# Shaping a minibinder's interface with RNA-free ribonuclease P

The starting design was an 82-residue helical minibinder that laid its first helix across RNA-free ribonuclease P from Thermodesulfovibrio yellowstonii, with its second and third helices adding contacts.

Target sequence: MINFFRKKRKIVLDTSVFINPDIRNFFGENPEKAIEEFIKIAKRAKNLEFYIPSTVFKELMYFVDEKKIPKDFYFLIRIKSPDKHRSVCPAIFFYELVEEMRQRINKGLRVAENAVRNVNQKDADEIIKDLRKKYREALREGIIDSKEDVDLIFLSMELQATLITGDQGLIKWADKLGIEWIVPEKFKDFLLSAIG

Starting design: SIGPRALRLAHDYARSELKKANHEQRKKLLKDFFAMVERFLAGNSTQDGRDLAVDYLEEVIAAVSDDPELAEMAARRKRRYQ

Predicted structure:
């Protein structure tokens, strides 16, 4: 459907689009070239605004030399953090967060139960090492567990923006919260379709 | 310092690039990853932080297991945090 009011579409970027080798290869062979190709295409796109949370932008700077980033990047993107002190968040977020915590606690218990089942089959130090590793994995899987993840989700809600991410945990939460998202594999084609 | 997400991204980056890299490139990738581990531990020097760093280093050791020099370089770094 054609939008006759030419409403600008707001895009929130997860900077793993430029960092993760399996994802960034759609734009370039290294993070700096991926940013250059993004600039080249995004400059031509119509009715798009691009946002990156400041925490996520700081993260990107560990993988690129800031001095090598073209100035056009800063004209295309808006570095903006969500207003976490005044943000409104749907009640479903709290219900889902509590349920995710319950699920993680239960997975941790299953890991502990499985460790006990190995007690006569492995030495105790090996069992404890395996238990601690699996417990950490169970507690981290599929959850918002960083300030960067929180900022991506909340900025997307605040702006009613489309989130660009390949992170399955973020996608799961975007679905729960009604946030529109596009995977990085399709993002380049999305930009090209907006050239106008 | 950096947080757990940045360390995970650095680990994922290193693991993917190590598959494509020659010996000298692998050596640089390891040194860059070790620097990221140090940045993480600067703000997360708890037992949980060290355990996470050790877990990532174990995966890196496995990823370069075909090169004894690099595997030992990573193993030495891991022992520093144990």
């Amino acid at each position: 459907m054609i939008n006759f009011f030419r409403k600008k579409r707001k895009i929130v970027l997860d900077t793993s689009v430029f960092i993760n080798p399996d994802i960034r290869n759609f734009f370039g062979e290294n993070p700096e070239k991926a940013i250059e190709e993004f600039i080249k295409i995004a400059k031509r796109a119509k009715n798009l605004e691009f946002y990156i949370p400041s925490t996520v932008f700081k993260e990107l700077m560990y993988f690129v030399d800031e001095k090598k980033i073209p100035k056009d990047f800063y004209f295309l993107i808006r570095i903006k953090s969500p207003d976490k002190h005044r943000s409104v968040c749907p009640a479903i977020f709290f219900y889902e967060l509590v349920e995710e915590m319950r699920q993680r606690i239960n997975k941790g218990l299953r890991v502990a139960e499985n460790a006990v089942r190995n007690v006569n089959q492995k030495d105790a130090d090996e069992i404890i090492k395996d238990l601690r590793k699996k417990y950490r994995e169970a507690l981290r899987e599929g959850i918002i567990d960083s300030k960067e993840d929180v900022d991506l989700i909340f900025l997307s809600m605040e702006l009613q923006a489309t989130l660009i991410t390949g992170d399955q945990g973020l996608i799961k939460w975007a679905d729960k919260l009604g946030i529109e998202w596009i995977v990085p594999e399709k993002f380049k084609d999305f930009l090209l379709s907006a050239i106008g | 310092s950096i947080g757990p997400r940045a360390l995970r991204l650095a680990h994922d980056y290193a693991r993917s690039e190590l598959k494509k890299a020659n010996h000298e490139q692998r050596k640089k990738l390891l040194k860059d990853f070790f620097a990221m581990v140090e940045r993480f531990l600067a703000g997360n020097s708890t037992q949980d932080g060290r355990d996470l760093a050790v877990d990532y280093l174990e995966e890196v050791i496995a990823a370069v297991s075909d090169d004894p020099e690099l595997a030992e370089m990573a193993a030495r770094r891991k022992r520093r945090y144990q």

On helix 1, binder R5 formed salt bridges with target D14, E59 and D149, and binder R8 paired with target D167. Binder L9, A10 and M36 gathered around target F63, while acidic residues on helix 3 faced target K129, R132 and R136. All structures and binding effects here were computed rather than measured, so they may be mistaken.

## The nonpolar surface around target P21 and F63

In trial 1, the L9->I replacement was predicted to be neutral for affinity. Leucine had rested against target S16, E59 and F63, whereas isoleucine met I19 and F63. One hydrophobic fit seems to have been traded for a comparable one, and the start remained the best design so far.

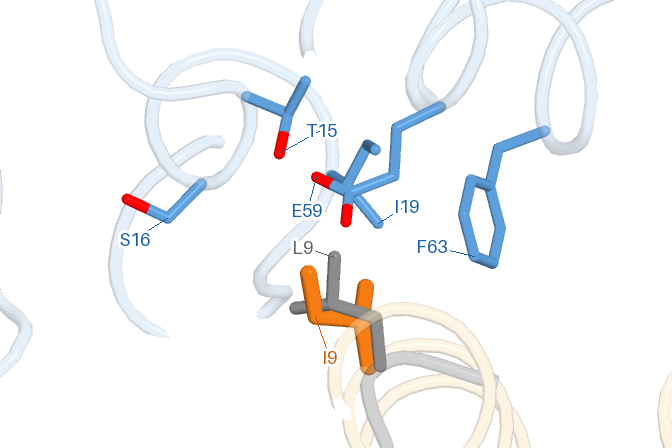
L9->I beside target I19, E59 and F63, with the old side chain gray, the new one orange and target residues blue. These views use one predicted model apiece and draw its polar contacts as dashes; the text goes by what most predictions agree on, which may be fewer bonds.

In trial 2, S16->A was expected to leave binding as it was. Both serine and alanine at this helix 1 position touched target P21, suggesting that the hydroxyl contributed little. The replacement was not kept.

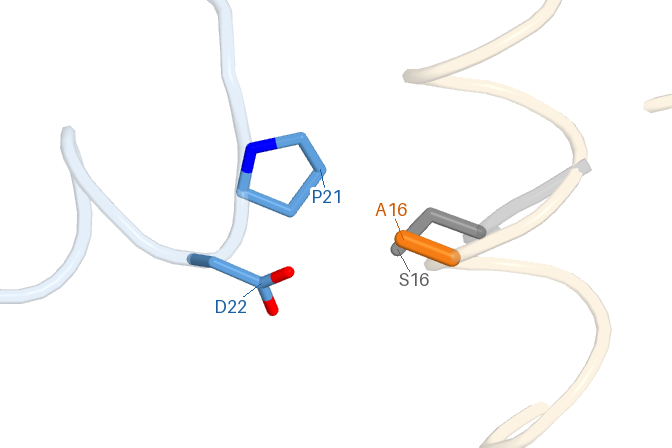
S16->A beside target P21 and D22.

By the model's reckoning, the M36->F variant of trial 3 was about as good a binder as the start. On helix 2, phenylalanine met target Y62 and F63 just as methionine had, while binder Y13 lost its contact with target P21. Methionine stayed.

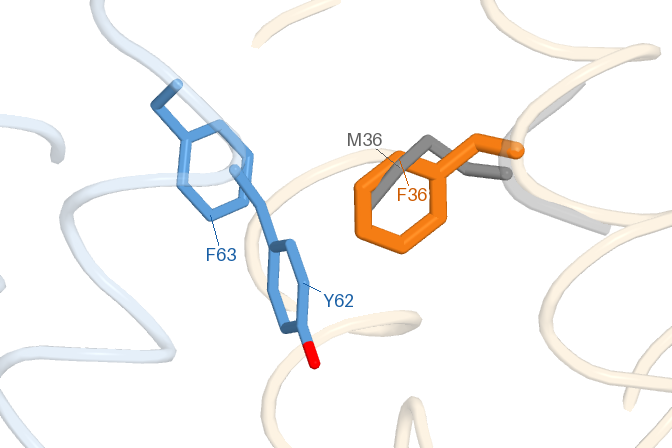
M36->F beside target Y62 and F63.

Introduced in trial 4, S16->M gave a predicted affinity that was essentially conserved. The longer side chain reached target N20 as well as P21, but the added contact brought no evident benefit, and the design was left as it was.

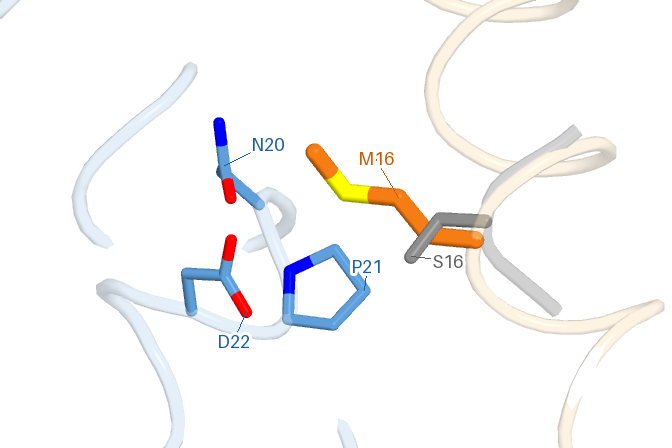
S16->M beside target N20, P21 and D22.

## Helix 1 and the target's basic patch

Carrying S1->G/P4->Y/L52->E in trial 5, the binder was predicted to attach less firmly. Binder G1 gained a backbone hydrogen bond to target Y62, and position 4 still only grazed target R140. On helix 3, binder E52 formed salt bridges with target R136 and R140, which leucine had merely brushed. However, binder L9 lost contact with target F63. New salt bridges may not make up for lost hydrophobic packing, although no single replacement could be blamed. None was kept.

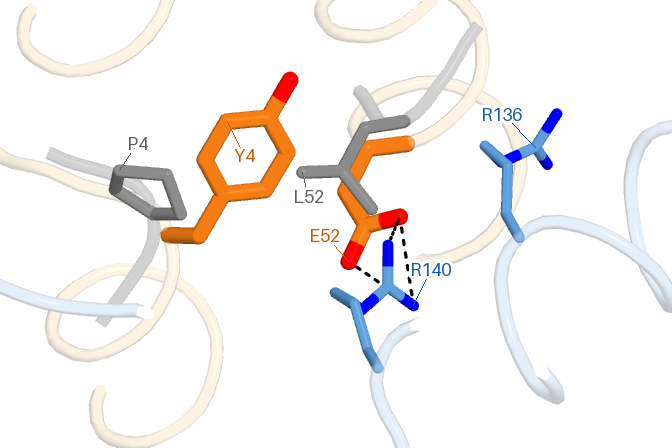
L52->E and P4->Y beside target R136 and R140.

For L9->I/Y13->R/S16->A in trial 6, the model's output was improved binding. Binder I9 again met target I19 and F63, and binder A16 stayed against target P21. Binder R13 kept the tyrosine's contacts with target P21 and P31 and added I19, despite lying near the like charge of target R24. Arginine's long aliphatic stem can serve as a packing surface.

Since the other two replacements had been neutral alone, R13 was a plausible contributor, but the gain could have required the combination. All three were carried forward as the best design so far.

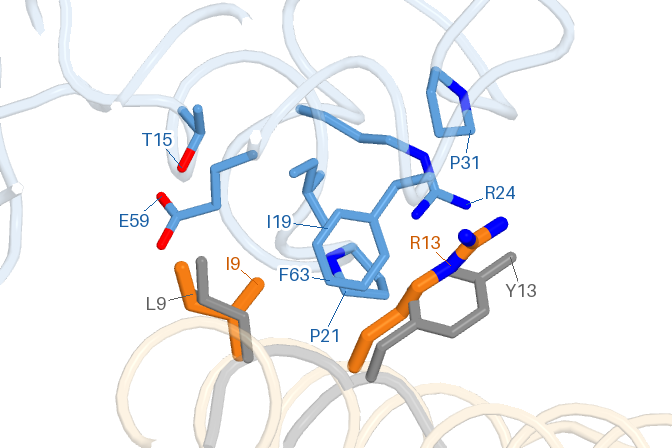
Y13->R and L9->I among target I19, P21, R24, P31 and F63.

In trial 7, the A10->M replacement sharply reduced predicted affinity and was dropped. Both residues touched target F63 from helix 1, but with methionine there, binder M36 lost that ring and binder R13 lost target P31. The extra bulk probably crowded its neighbours out of place.

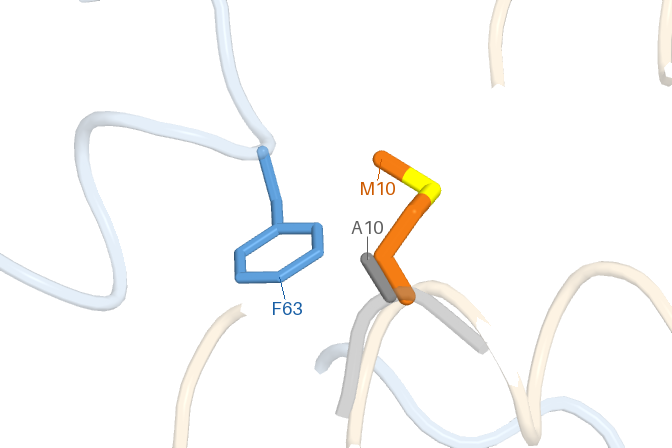
A10->M beside target F63.

In trial 8, P4->Y/R13->Y/A21->G was expected to weaken binding. Binder Y4 made fuller contact with target R140 than proline had, and binder loop position 21 had no lasting contact either way. Restoring tyrosine at binder position 13 kept target P31 but gave up I19 and P21. That fitted a useful role for arginine without isolating it, and the set was discarded.

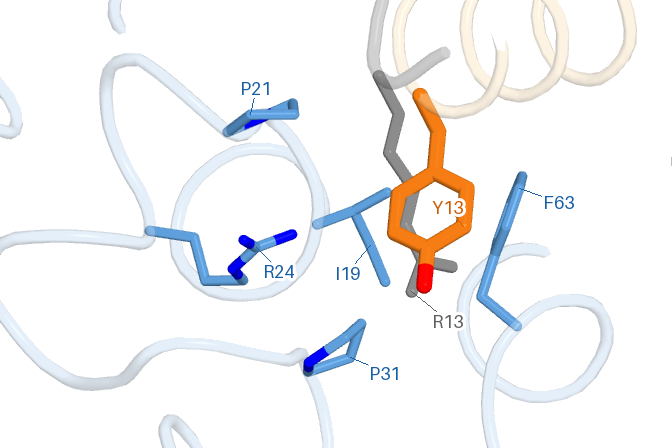
R13->Y among target I19, P21, R24, P31 and F63.

## Helix 2 and the N-terminus near target Y62

Trial 9 returned to M36->F, and by the model's reckoning this variant was a stronger binder than the best design so far. In this background methionine touched only target F63, whereas phenylalanine spanned both Y62 and F63. Binder A6 also came against target F63, and binder D55 paired with target R140.

The same replacement had been neutral in the start, where methionine already reached both rings, so its value apparently depended on its surroundings. F36 was carried forward.

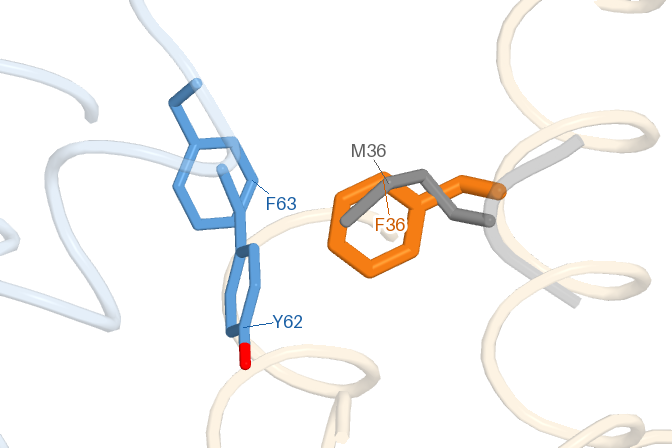
M36->F beside target Y62 and F63.

Introduced in trial 10, K31->R left computed affinity about the same. Neither side chain at this helix 2 position held a contact with the target, and the charge was unchanged. Lysine stayed.

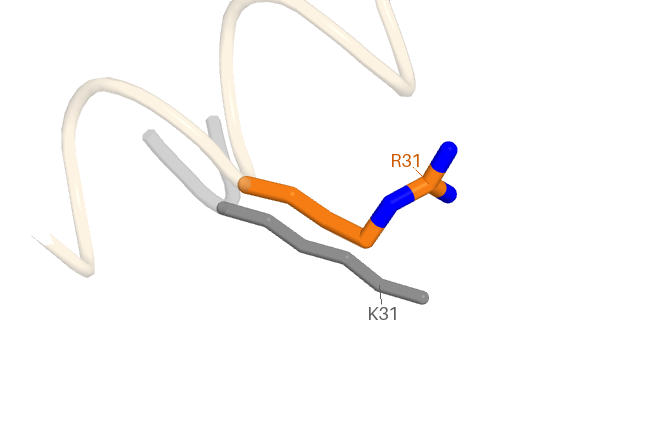
K31->R, with no target residue close enough to be drawn.

With I2->P in trial 11, the binder was predicted to attach slightly more firmly. Both residues lay against target Y62, so the contacts did not explain the gain. Proline may have steadied the N-terminal loop by restricting its backbone. It joined the best design so far.

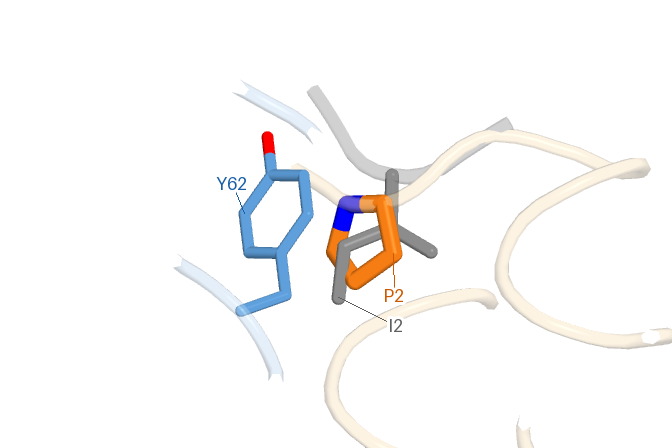
I2->P beside target Y62.

## The face of helix 1 and the target's acidic cluster

For A6->K in trial 12, the model's output was severely impaired binding. Alanine had sat against target F63, and lysine touched both Y62 and F63. Salt bridges appeared elsewhere, but binder R8 lost its pairing with target D167, and binder S1 lost its backbone hydrogen bond to target Y62. A long, charged side chain probably could not fit here without disturbing its neighbours. Alanine stayed.

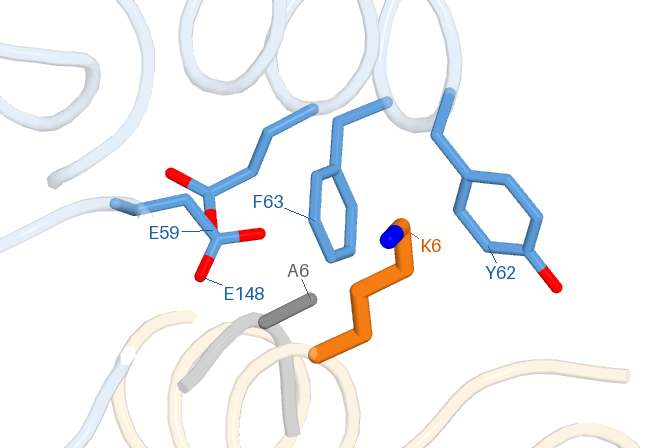
A6->K among target E59, Y62, F63 and E148.

In trial 13, the R13->L replacement slightly reduced predicted affinity and was not kept. Leucine touched target I19, P21 and F63, as arginine did in this background, but binder I9 lost target T15 and I19. The small penalty suggested that position 13 worked largely through nonpolar contact, with arginine allowing a somewhat better fit nearby.

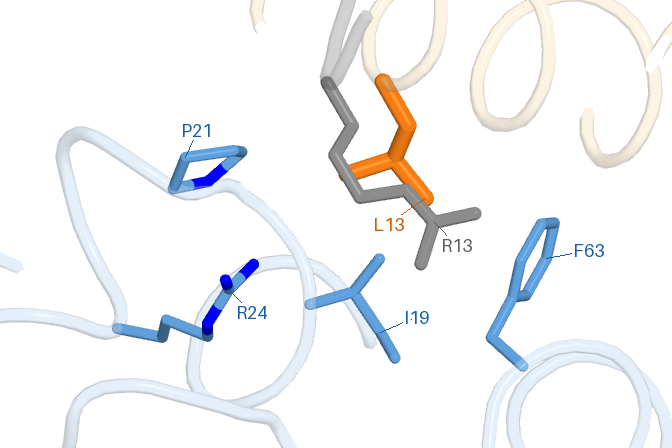
R13->L among target I19, P21, R24 and F63.

In trial 14, R8->Y was expected to weaken binding greatly. Arginine's salt bridge to target D167 disappeared, and tyrosine found no stable partner. Binder A6 and I9 also lost some packing. A neutral ring apparently could not stand in for a positive charge facing this aspartate, so R8 stayed.

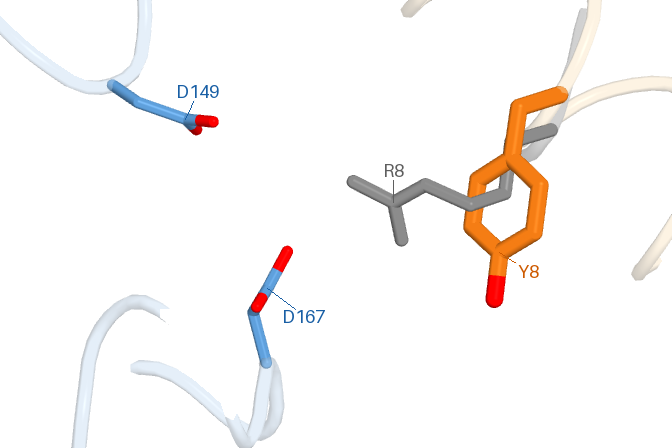
R8->Y beside target D149 and D167.

Carrying P2->M/R5->N/A16->F in trial 15, the binder was predicted to attach far less firmly. Binder M2 stayed against target Y62 and added a backbone hydrogen bond to it, while binder F16 reached target D22 as well as P21. Binder N5, however, offered only a hydrogen bond to target E59, where arginine had bridged D14, E59 and D149. Leaving that acidic cluster without its positive partner was the likeliest cause, though the replacements were not separated. All were dropped.

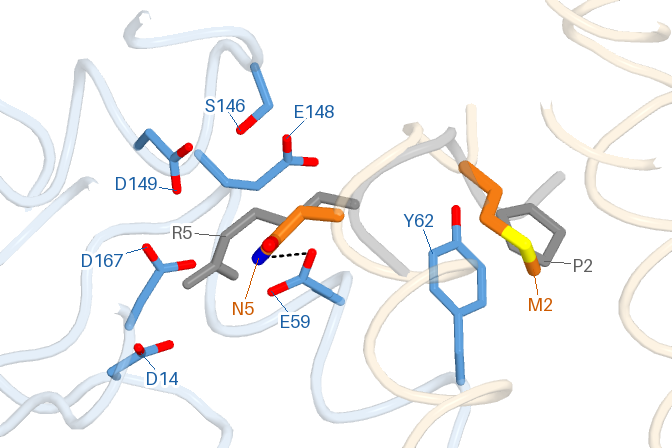
R5->N and P2->M among target D14, E59, Y62 and D149.

Introduced in trial 16, P2->M/R13->Y/P68->E gave a compromised predicted affinity. Binder M2 again added a backbone hydrogen bond to target Y62, and position 68 on helix 4 had no lasting target contact before or after. Binder Y13 kept target I19 and P21 but lost F63, which binder A6 also stopped touching. Poorer coverage of that ring may have mattered, but the cause was not isolated. The set was not kept.

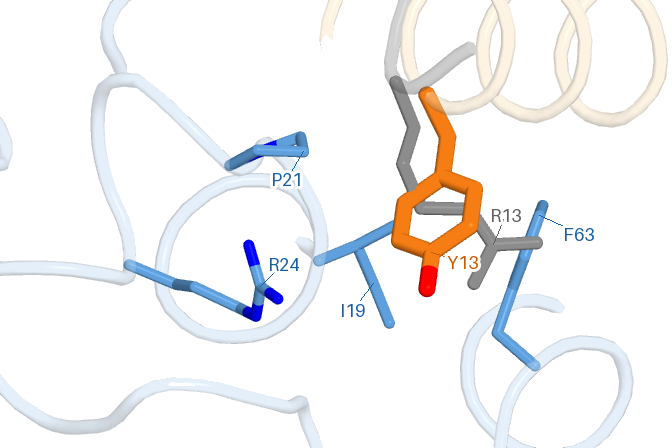
R13->Y among target I19, P21, R24 and F63.

## The whole interface

The best design overall came from trial 11 and carried I2->P/L9->I/Y13->R/S16->A/M36->F. It was predicted to bind far better than the start, and its interface was modelled with confidence.

Final design: SPGPRALRIAHDRARAELKKANHEQRKKLLKDFFAFVERFLAGNSTQDGRDLAVDYLEEVIAAVSDDPELAEMAARRKRRYQ

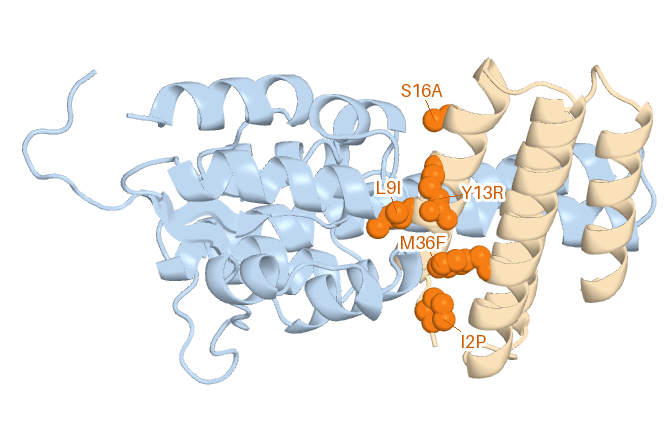
The final complex, with the target pale blue, the binder pale orange and side chains that differ from the start as orange spheres.

The predictions favored long, positive side chains at binder positions 5 and 8, where arginines met the target's acidic cluster and D167. The evidence was more direct for R8, which was replaced alone. Around target I19, P21, Y62 and F63, they favored close nonpolar packing: small alanines at binder positions 6 and 10, a branched hydrophobe at 9, arginine narrowly over leucine at 13 and, in that setting, phenylalanine at 36. Proline at binder position 2 helped slightly, while position 16 tolerated serine, alanine or methionine.

Acidic binder residues completed the modelled interface, with E17 facing target R24 and binder D51, D55 and E58 facing target K133 and R136, although none was varied. The predictions argued against bulk at binder positions 6 and 10, against removing either anchoring arginine, and against gaining peripheral contacts at the expense of packing around target F63.